Interviewer: The starting design is a 65-residue minibinder against a YhbY family RNA-binding protein from a Tissierellia bacterium.

Target: MISGKDRSYLKGLAHNLQPLLHIGKNGLSESFYAEADKILDDHELVKFAILDAADLKAKPTANQVAEALEAEFIQAVGKKFVLYRRSRTLSAADRIRLP

Starting design: QPLRPLTPEEESQFRNYMRLFKEFRAEGDENAASYLLAEARILFREIYPGASEEAFERFIQRYLQ

Computed backbone of the complex, before any changes:
Amino acid sequence: MISGKDRSYLKGLAHNLQPLLHIGKNGLSESFYAEADKILDDHELVKFAILDAADLKAKPTANQVAEALEAEFIQAVGKKFVLYRRSRTLSAADRIRLP
Amino acid sequence: QPLRPLTPEEESQFRNYMRLFKEFRAEGDENAASYLLAEARILFREIYPGASEEAFERFIQRYLQ
Repeated sequence: MISGKDRSYLKGLAHNLQPLLHIGKNGLSESFYAEADKILDDHELVKFAILDAADLKAKPTANQVAEALEAEFIQAVGKKFVLYRRSRTLSAADRIRLP
Repeated sequence: QPLRPLTPEEESQFRNYMRLFKEFRAEGDENAASYLLAEARILFREIYPGASEEAFERFIQRYLQ
């Protein structure tokens, strides 16, 4: 579990990131969760975009995905949300260094 | 062998990572700058498996101008 200071830092870091994963009409499928799990392990701080066809709201969706993947909820704005999870596979040099 | 062309999405991601890298470095936030460079490196290795660190460093020069 990250601190409030760490969460605030990650929000700033993520603000201008582009989405790495889109949620479309198939919603929160098993294939989505498998891909999201891998992407979190490779990138740690990940922005998701909810496409209009998904008909999902960002904050409830973000909370559901975060809980399922044991990730930290960072931000939800518009149709995008950001999750953080410390990687199990990255070297220390490639992981985010929290201040 | 010549590197395959980037997709528009891949190109957009590299442009964004490298723009943010330069911005954070100019602000003196070395931790954030290091992270953005690491993200670019990870993406590069996903696109070009087996490419050397030297290949990555040459590749990003176009964004550091």

How does it sit?

Designer: It leans on two helices. On the first, S12 hydrogen-bonds to target Q18, Q13 to the backbone of target P19, and N16 to the backbone of target N16, while L20 rests on target N16 and F24 on target L13. On the second, Y35 lies against target L13 and I96, E39 hydrogen-bonds to target H43, and E46 sits near the like charge of target D42. All structures and outcomes here are model predictions, untested by experiment.

Interviewer: With that as the reference, take S12I+N16I+R19I+F24L. Binder S12 and N16 make hydrogen bonds, R19 grazes target N16, and F24 covers target L13. Is affinity left intact?

Designer: No, predicted affinity drops sharply, and no reliable pose emerges. Isoleucine side chains cannot hydrogen-bond, which may matter beside this polar target loop, but the four edits can't be separated.

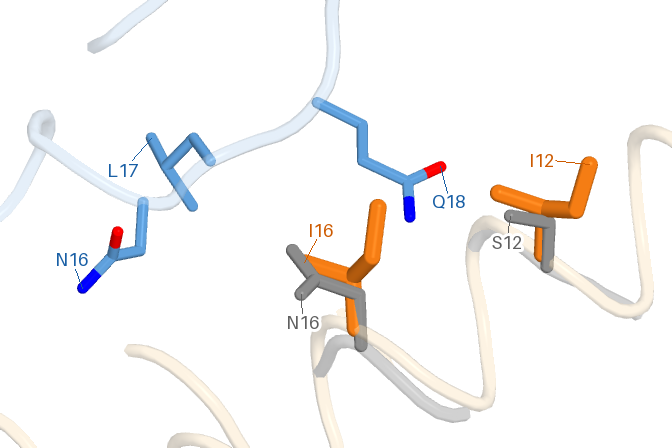
N16I and S12I, overlaid on the reference pose near target N16, L17 and Q18, with old side chains gray, new ones orange and target residues blue. Dashes in these pictures mark polar contacts in a single prediction; only those that persist from model to model count as bonds in the text.

Interviewer: In N16I+L20V+I47V, binder N16 and L20 both meet target N16, while I47 has no lasting contact. Enhancing or reducing?

Designer: Expected to be strongly reducing, with the binding mode uncertain. The amide at binder position 16 is lost again, and valine may be too short to replace leucine.

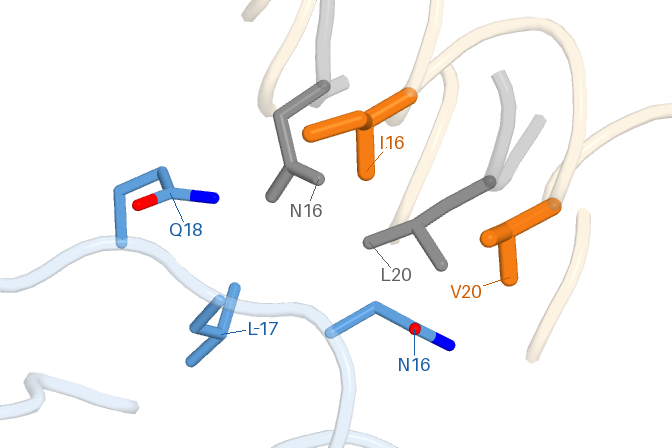
N16I and L20V beside target N16, L17 and Q18.

Interviewer: S12Q+L20E+N31L changes the serine bonded to target Q18, the leucine on target N16, and an asparagine brushing target Y9 and R97. Does it strengthen or weaken the complex?

Designer: It weakens the modelled complex greatly, leaving no dependable placement. One possible cost is a carboxylate near target L13 and L17, where it would shed water with little compensation.

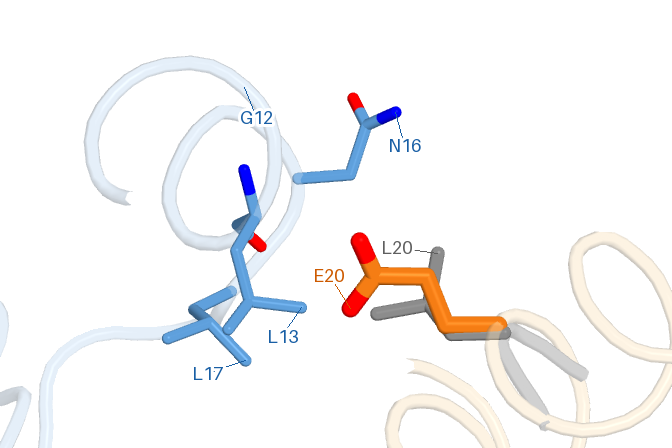
L20E on the reference pose, with target G12, L13, N16 and L17.

Interviewer: Y17I+N31Q+L36Y+R41K alters only light contacts: Y17 with target L17, L20 and H43, N31 with target Y9 and R97, L36 with target L13 and L17, and R41 with target D94. Tell me whether it affects binding.

Designer: It seems to: predicted binding is far weaker, with no clear pose. Such faint contacts don't explain that. Perhaps the binder's own packing suffers.

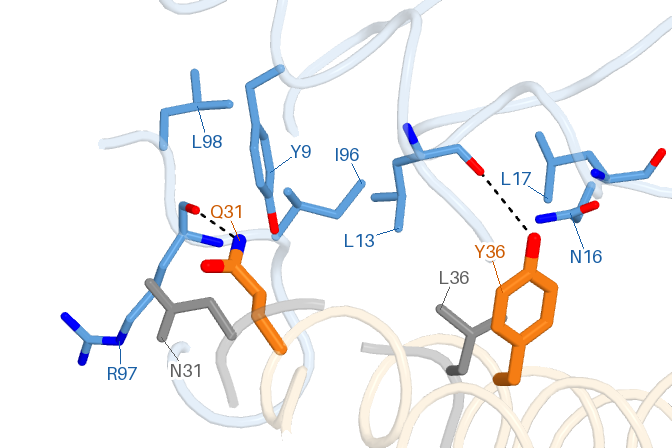
N31Q and L36Y among target Y9, L13, N16, L17, I96, R97 and L98.

Interviewer: For Q13Y+S34R+E39Q, Q13 bonds to the backbone of target P19, S34 skims target R97, and E39 bonds to target H43. Does affinity hold?

Designer: Predicted affinity actually increases, and this becomes the reference. Y13 keeps the backbone bond and lays its ring against target Q18 and L20. Q39 keeps the bond to target H43, and R34 leans on target R97 despite their like charges. Binder N16 and Y35 gain bonds to the backbones of target Q18 and H43, respectively, and binder L20 reaches target L17. The added packing may help, as may removing a negative charge near target D42.

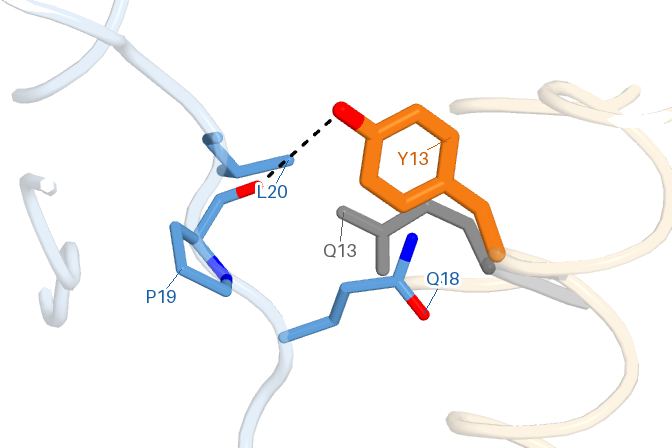
Q13Y beside target Q18, P19 and L20.

Interviewer: Y13I+N16A+R34G+Y35D replaces Y13 and N16 along target residues 16 to 20, R34 on target R97, and Y35 on target L13, I96 and H43. Would it raise or lower affinity?

Designer: It is expected to lower it greatly, and the pose is unresolved. Two aromatic rings and an amide disappear, and glycine tends to loosen a helix, so several causes are plausible.

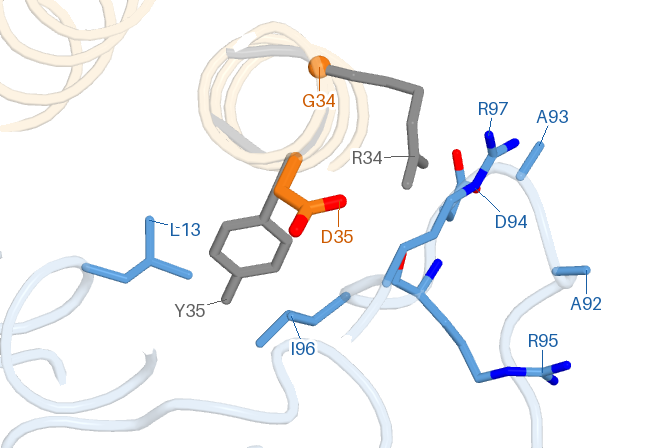
Y35D and R34G on the reference pose, with target L13 and A92 through R97.

Interviewer: L20G+R34G+Y35E removes the leucine on target N16 and L17, the arginine on target R97, and the tyrosine on target L13 and I96. Stronger or weaker?

Designer: Much weaker in the prediction, with no settled pose. Glycine offers no side chain for packing, and glutamate is probably a poor partner for leucine and isoleucine.

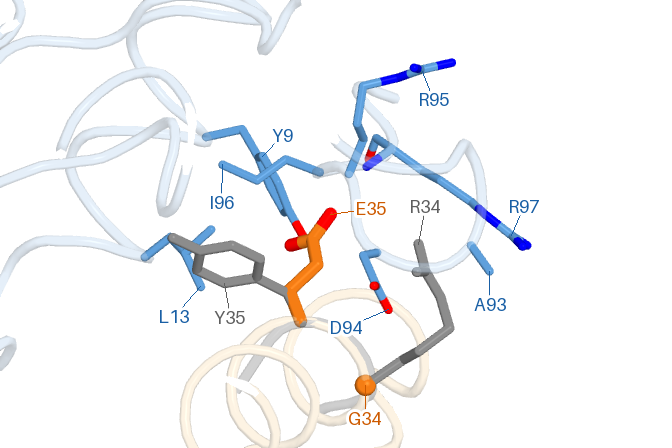
Y35E and R34G on the reference pose, with target Y9, L13 and A93 through R97.

Interviewer: In N16T+L36R+Q39N, binder N16 bonds to the backbone of target N16 and Q18, L36 grazes target L13 and L17, and Q39 bonds to target H43. Is binding affected?

Designer: Apparently so: computed binding falls steeply, and the binder isn't reliably placed. Threonine and asparagine are polar but may lack the reach for those bonds, while arginine brings charge toward two leucines.

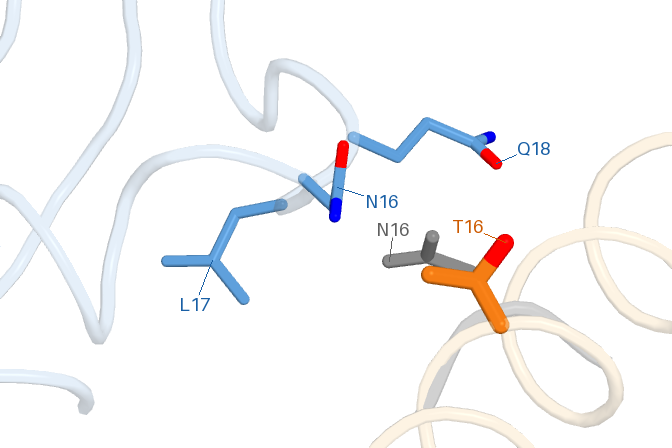
N16T on the reference pose, with target N16, L17 and Q18.

Interviewer: With I42R+Q61R, I42 only brushes target D42, H43 and L90, and Q61, on the third helix, has no stable contact. Is affinity preserved?

Designer: It is predicted to rise, making this the reference. R42 forms a salt bridge with target D42, bonds to its backbone, and presses against it and target H43. Binder D29 also gains a bond to target Y9. R61 stays off the interface, so the new charge pair is the likelier cause, though it isn't isolated.

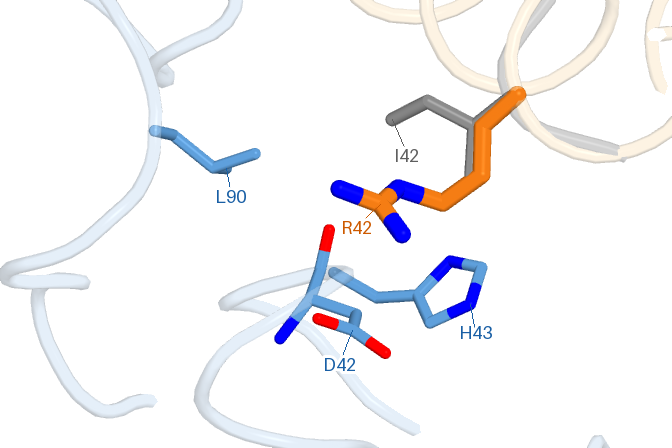
I42R beside target D42, H43 and L90.

Interviewer: Y13I+L36F changes the tyrosine on target Q18, P19 and L20, and the leucine just touching target L13 and L17. Affinity-enhancing or affinity-reducing?

Designer: Expected to be strongly reducing. I13 keeps target L20 but loses target Q18 and P19. F36 settles on target L13 as Y35 leaves it, Y17 gains a bond to target H43, and D29 loses its bond to target Y9. Weaker contact with the loop may be the cost, but either edit could contribute.

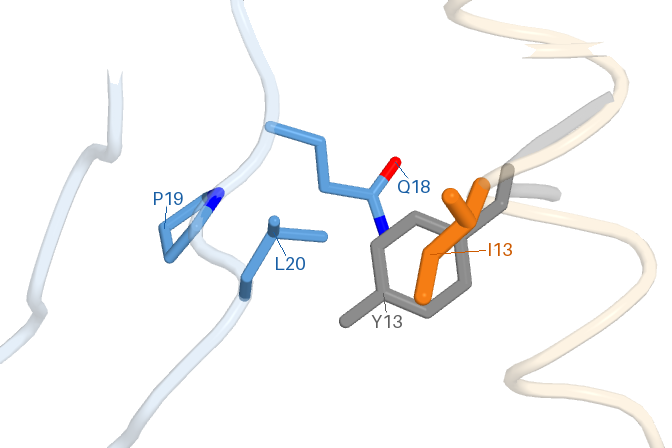
Y13I beside target Q18, P19 and L20.

Interviewer: In L20I+N31Y+R42K, binder L20 lies on target N16 and L17, N31 now rests on target R97, and R42 pairs with target D42. Does the complex strengthen or weaken?

Designer: It weakens greatly in the model, without a trustworthy pose. Lysine keeps the charge but lacks arginine's broad hydrogen-bonding group. Isoleucine's branching or tyrosine's bulk could equally be responsible.

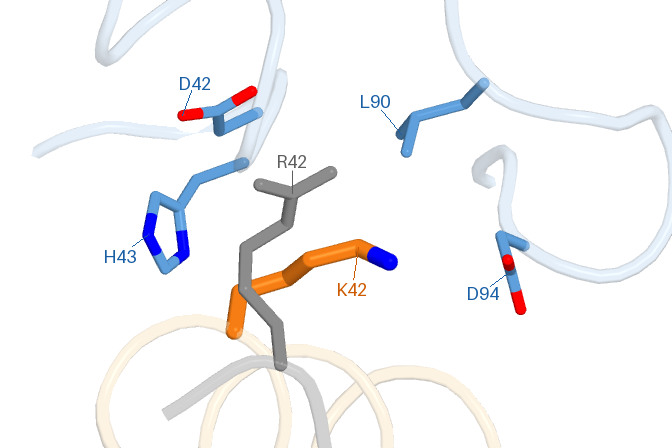
R42K beside target D42, H43, L90 and D94.

Interviewer: For F24R+D29N+Y35F+R41H, F24 covers target L13, D29 bonds to target Y9, Y35 spans target L13, I96 and H43, and R41 has no persistent contact. Does it affect binding?

Designer: It seems to: predicted binding is much weaker and the pose uncertain. Phenylalanine lacks the hydroxyl that presumably bonds to the backbone of target H43, and arginine puts charge on a hydrophobic spot.

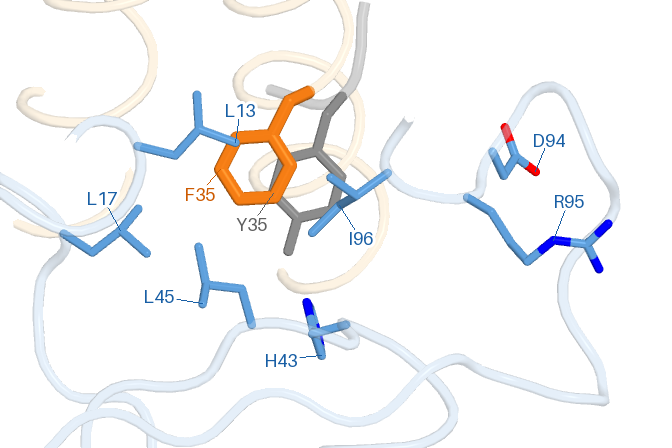
Y35F among target L13, L17, H43, L45, D94, R95 and I96.

Interviewer: F24M+Y35E replaces both rings that rest on target L13. Does that leave affinity intact?

Designer: No, predicted affinity falls a long way, and no firm pose remains. That patch probably wants broad nonpolar cover, which flexible methionine and charged glutamate together don't supply.

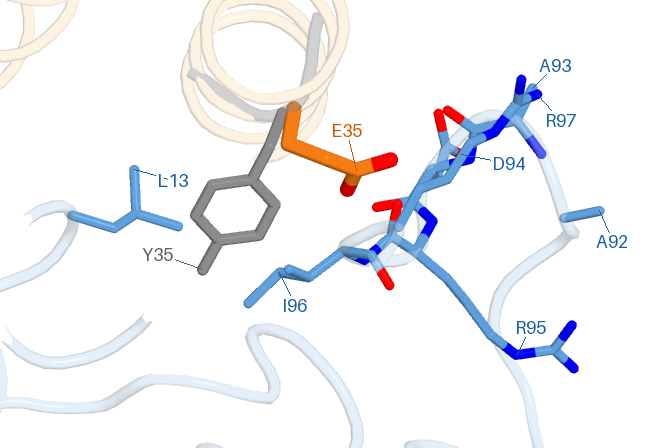
Y35E on the reference pose, with target L13 and A92 through R97.

Interviewer: In R19E+F24Y+A38L+R42Y, R19 grazes target N16, F24 covers target L13, A38 sits against target D94, and R42 pairs with target D42. Enhancing or reducing?

Designer: Expected to be heavily reducing, with the placement in doubt. Tyrosine cannot make the salt bridge, and leucine may crowd a space that alanine fits.

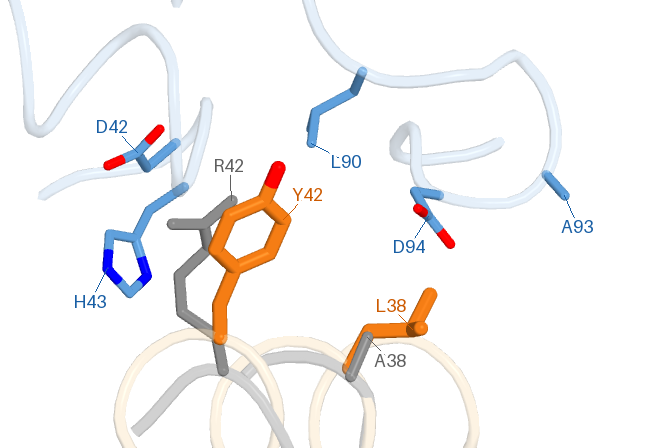
R42Y and A38L near target D42, H43, L90, A93 and D94.

Interviewer: N16L+R42Y changes the asparagine on target N16, L17 and Q18, and the arginine on target D42 and H43. Does it strengthen or weaken the complex?

Designer: The modelled complex is far weaker, with no convincing pose. Leucine is about asparagine's size but cannot bond through its side chain, and the salt bridge goes too, so two polar anchors are probably lost at once.

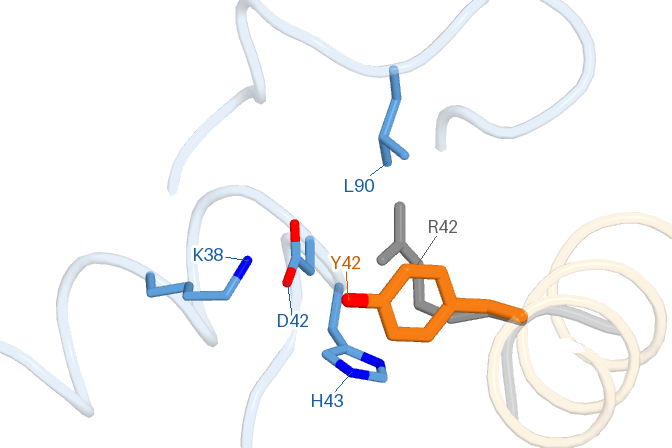
R42Y on the reference pose, with target K38, D42, H43 and L90.

Interviewer: In S12Q+Y13F+L36Q, S12 bonds to target Q18, Y13 meets target Q18, P19 and L20, and L36 skims target L13 and L17. Tell me whether binding changes.

Designer: It appears to: computed binding weakens severely, and the pose is unclear. Glutamine may be too long for serine's place and too polar for leucine's, and phenylalanine has no hydroxyl to offer the loop.

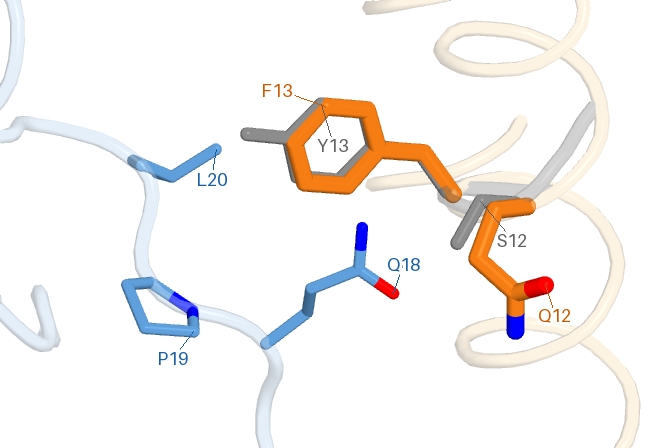
Y13F and S12Q on the reference pose, with target Q18, P19 and L20.

Interviewer: With P2E+Y13Q+L36F+Y63F, P2 and Y63 have no regular target contact, Y13 lies along target Q18, P19 and L20, and L36 lightly meets target L13 and L17. Is affinity maintained?

Designer: Predicted affinity actually increases, and this is the new reference. Q13 rests on target Q18 without the bond to target P19. F36 takes over from Y35 on target L13, while E2 and F63 stay clear of the interface. L36F also appears in the much poorer Y13I+L36F, which suggests that isoleucine is the trouble there. The contacts don't fully explain the gain here, and the distant edits may contribute.

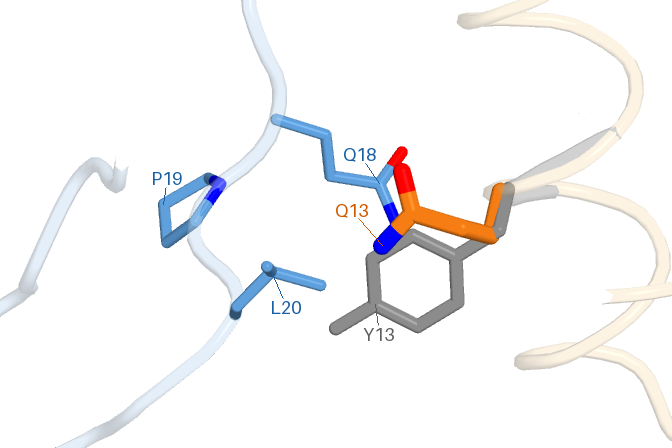
Y13Q beside target Q18, P19 and L20.

Interviewer: For N16E+F24I+Q39I, binder N16 bonds to the backbone of target N16 and Q18, F24 covers target L13, and Q39 bonds to target H43. Is it expected to enhance or reduce affinity?

Designer: To reduce it greatly, with no secure pose. Glutamate cannot donate hydrogen bonds as asparagine does, and the isoleucines remove a ring and another amide. Any of these could matter.

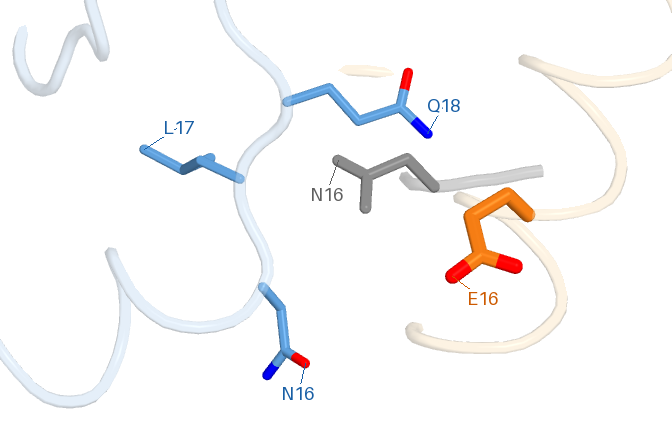
N16E beside target N16, L17 and Q18.

Interviewer: Which design comes out best overall?

Designer: The one carrying P2E+S34R+L36F+E39Q+I42R+Q61R+Y63F, with position 13 back at glutamine. It is predicted to bind far better than the start, and its modelled interface is well defined.

Final design: QELRPLTPEEESQFRNYMRLFKEFRAEGDENAARYFLAQARRLFREIYPGASEEAFERFIRRFLQ

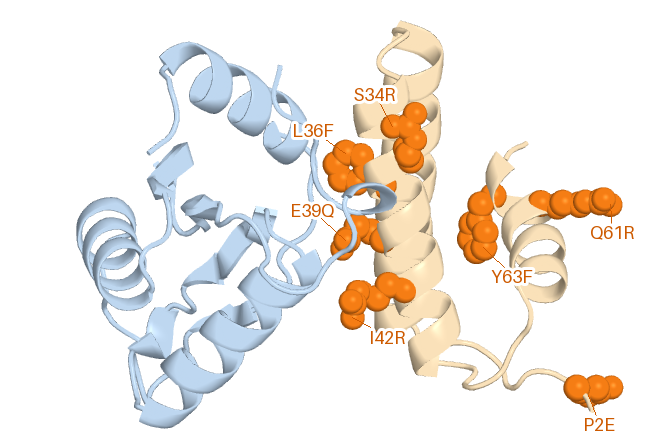
The final complex, with the target pale blue, the binder pale orange, and side chains that differ from the start as orange spheres.

Interviewer: What does this target want from a binder?

Designer: The predictions favor a hydrophobic center with well-fitted polar groups around it. Binder F24 and F36 cover target L13, binder L20 meets target N16 and L17, and Y35 rests on target I96 while bonding to the backbone of target H43. Along the target loop at 16 to 20, they favor a small hydroxyl at binder position 12, glutamine or tyrosine at 13, and asparagine at 16. Q39 suits target H43, R42 pairs with target D42, and D29 bonds to target Y9, while the compact N31 and A38 fit against target R97 and D94.

They disfavor variants that put charge at binder positions 20, 24 or 35, isoleucine at 13 or glycine in the helices, or that replace binder N16 or R42. Every variant combines edits, so these preferences are inferences about each position.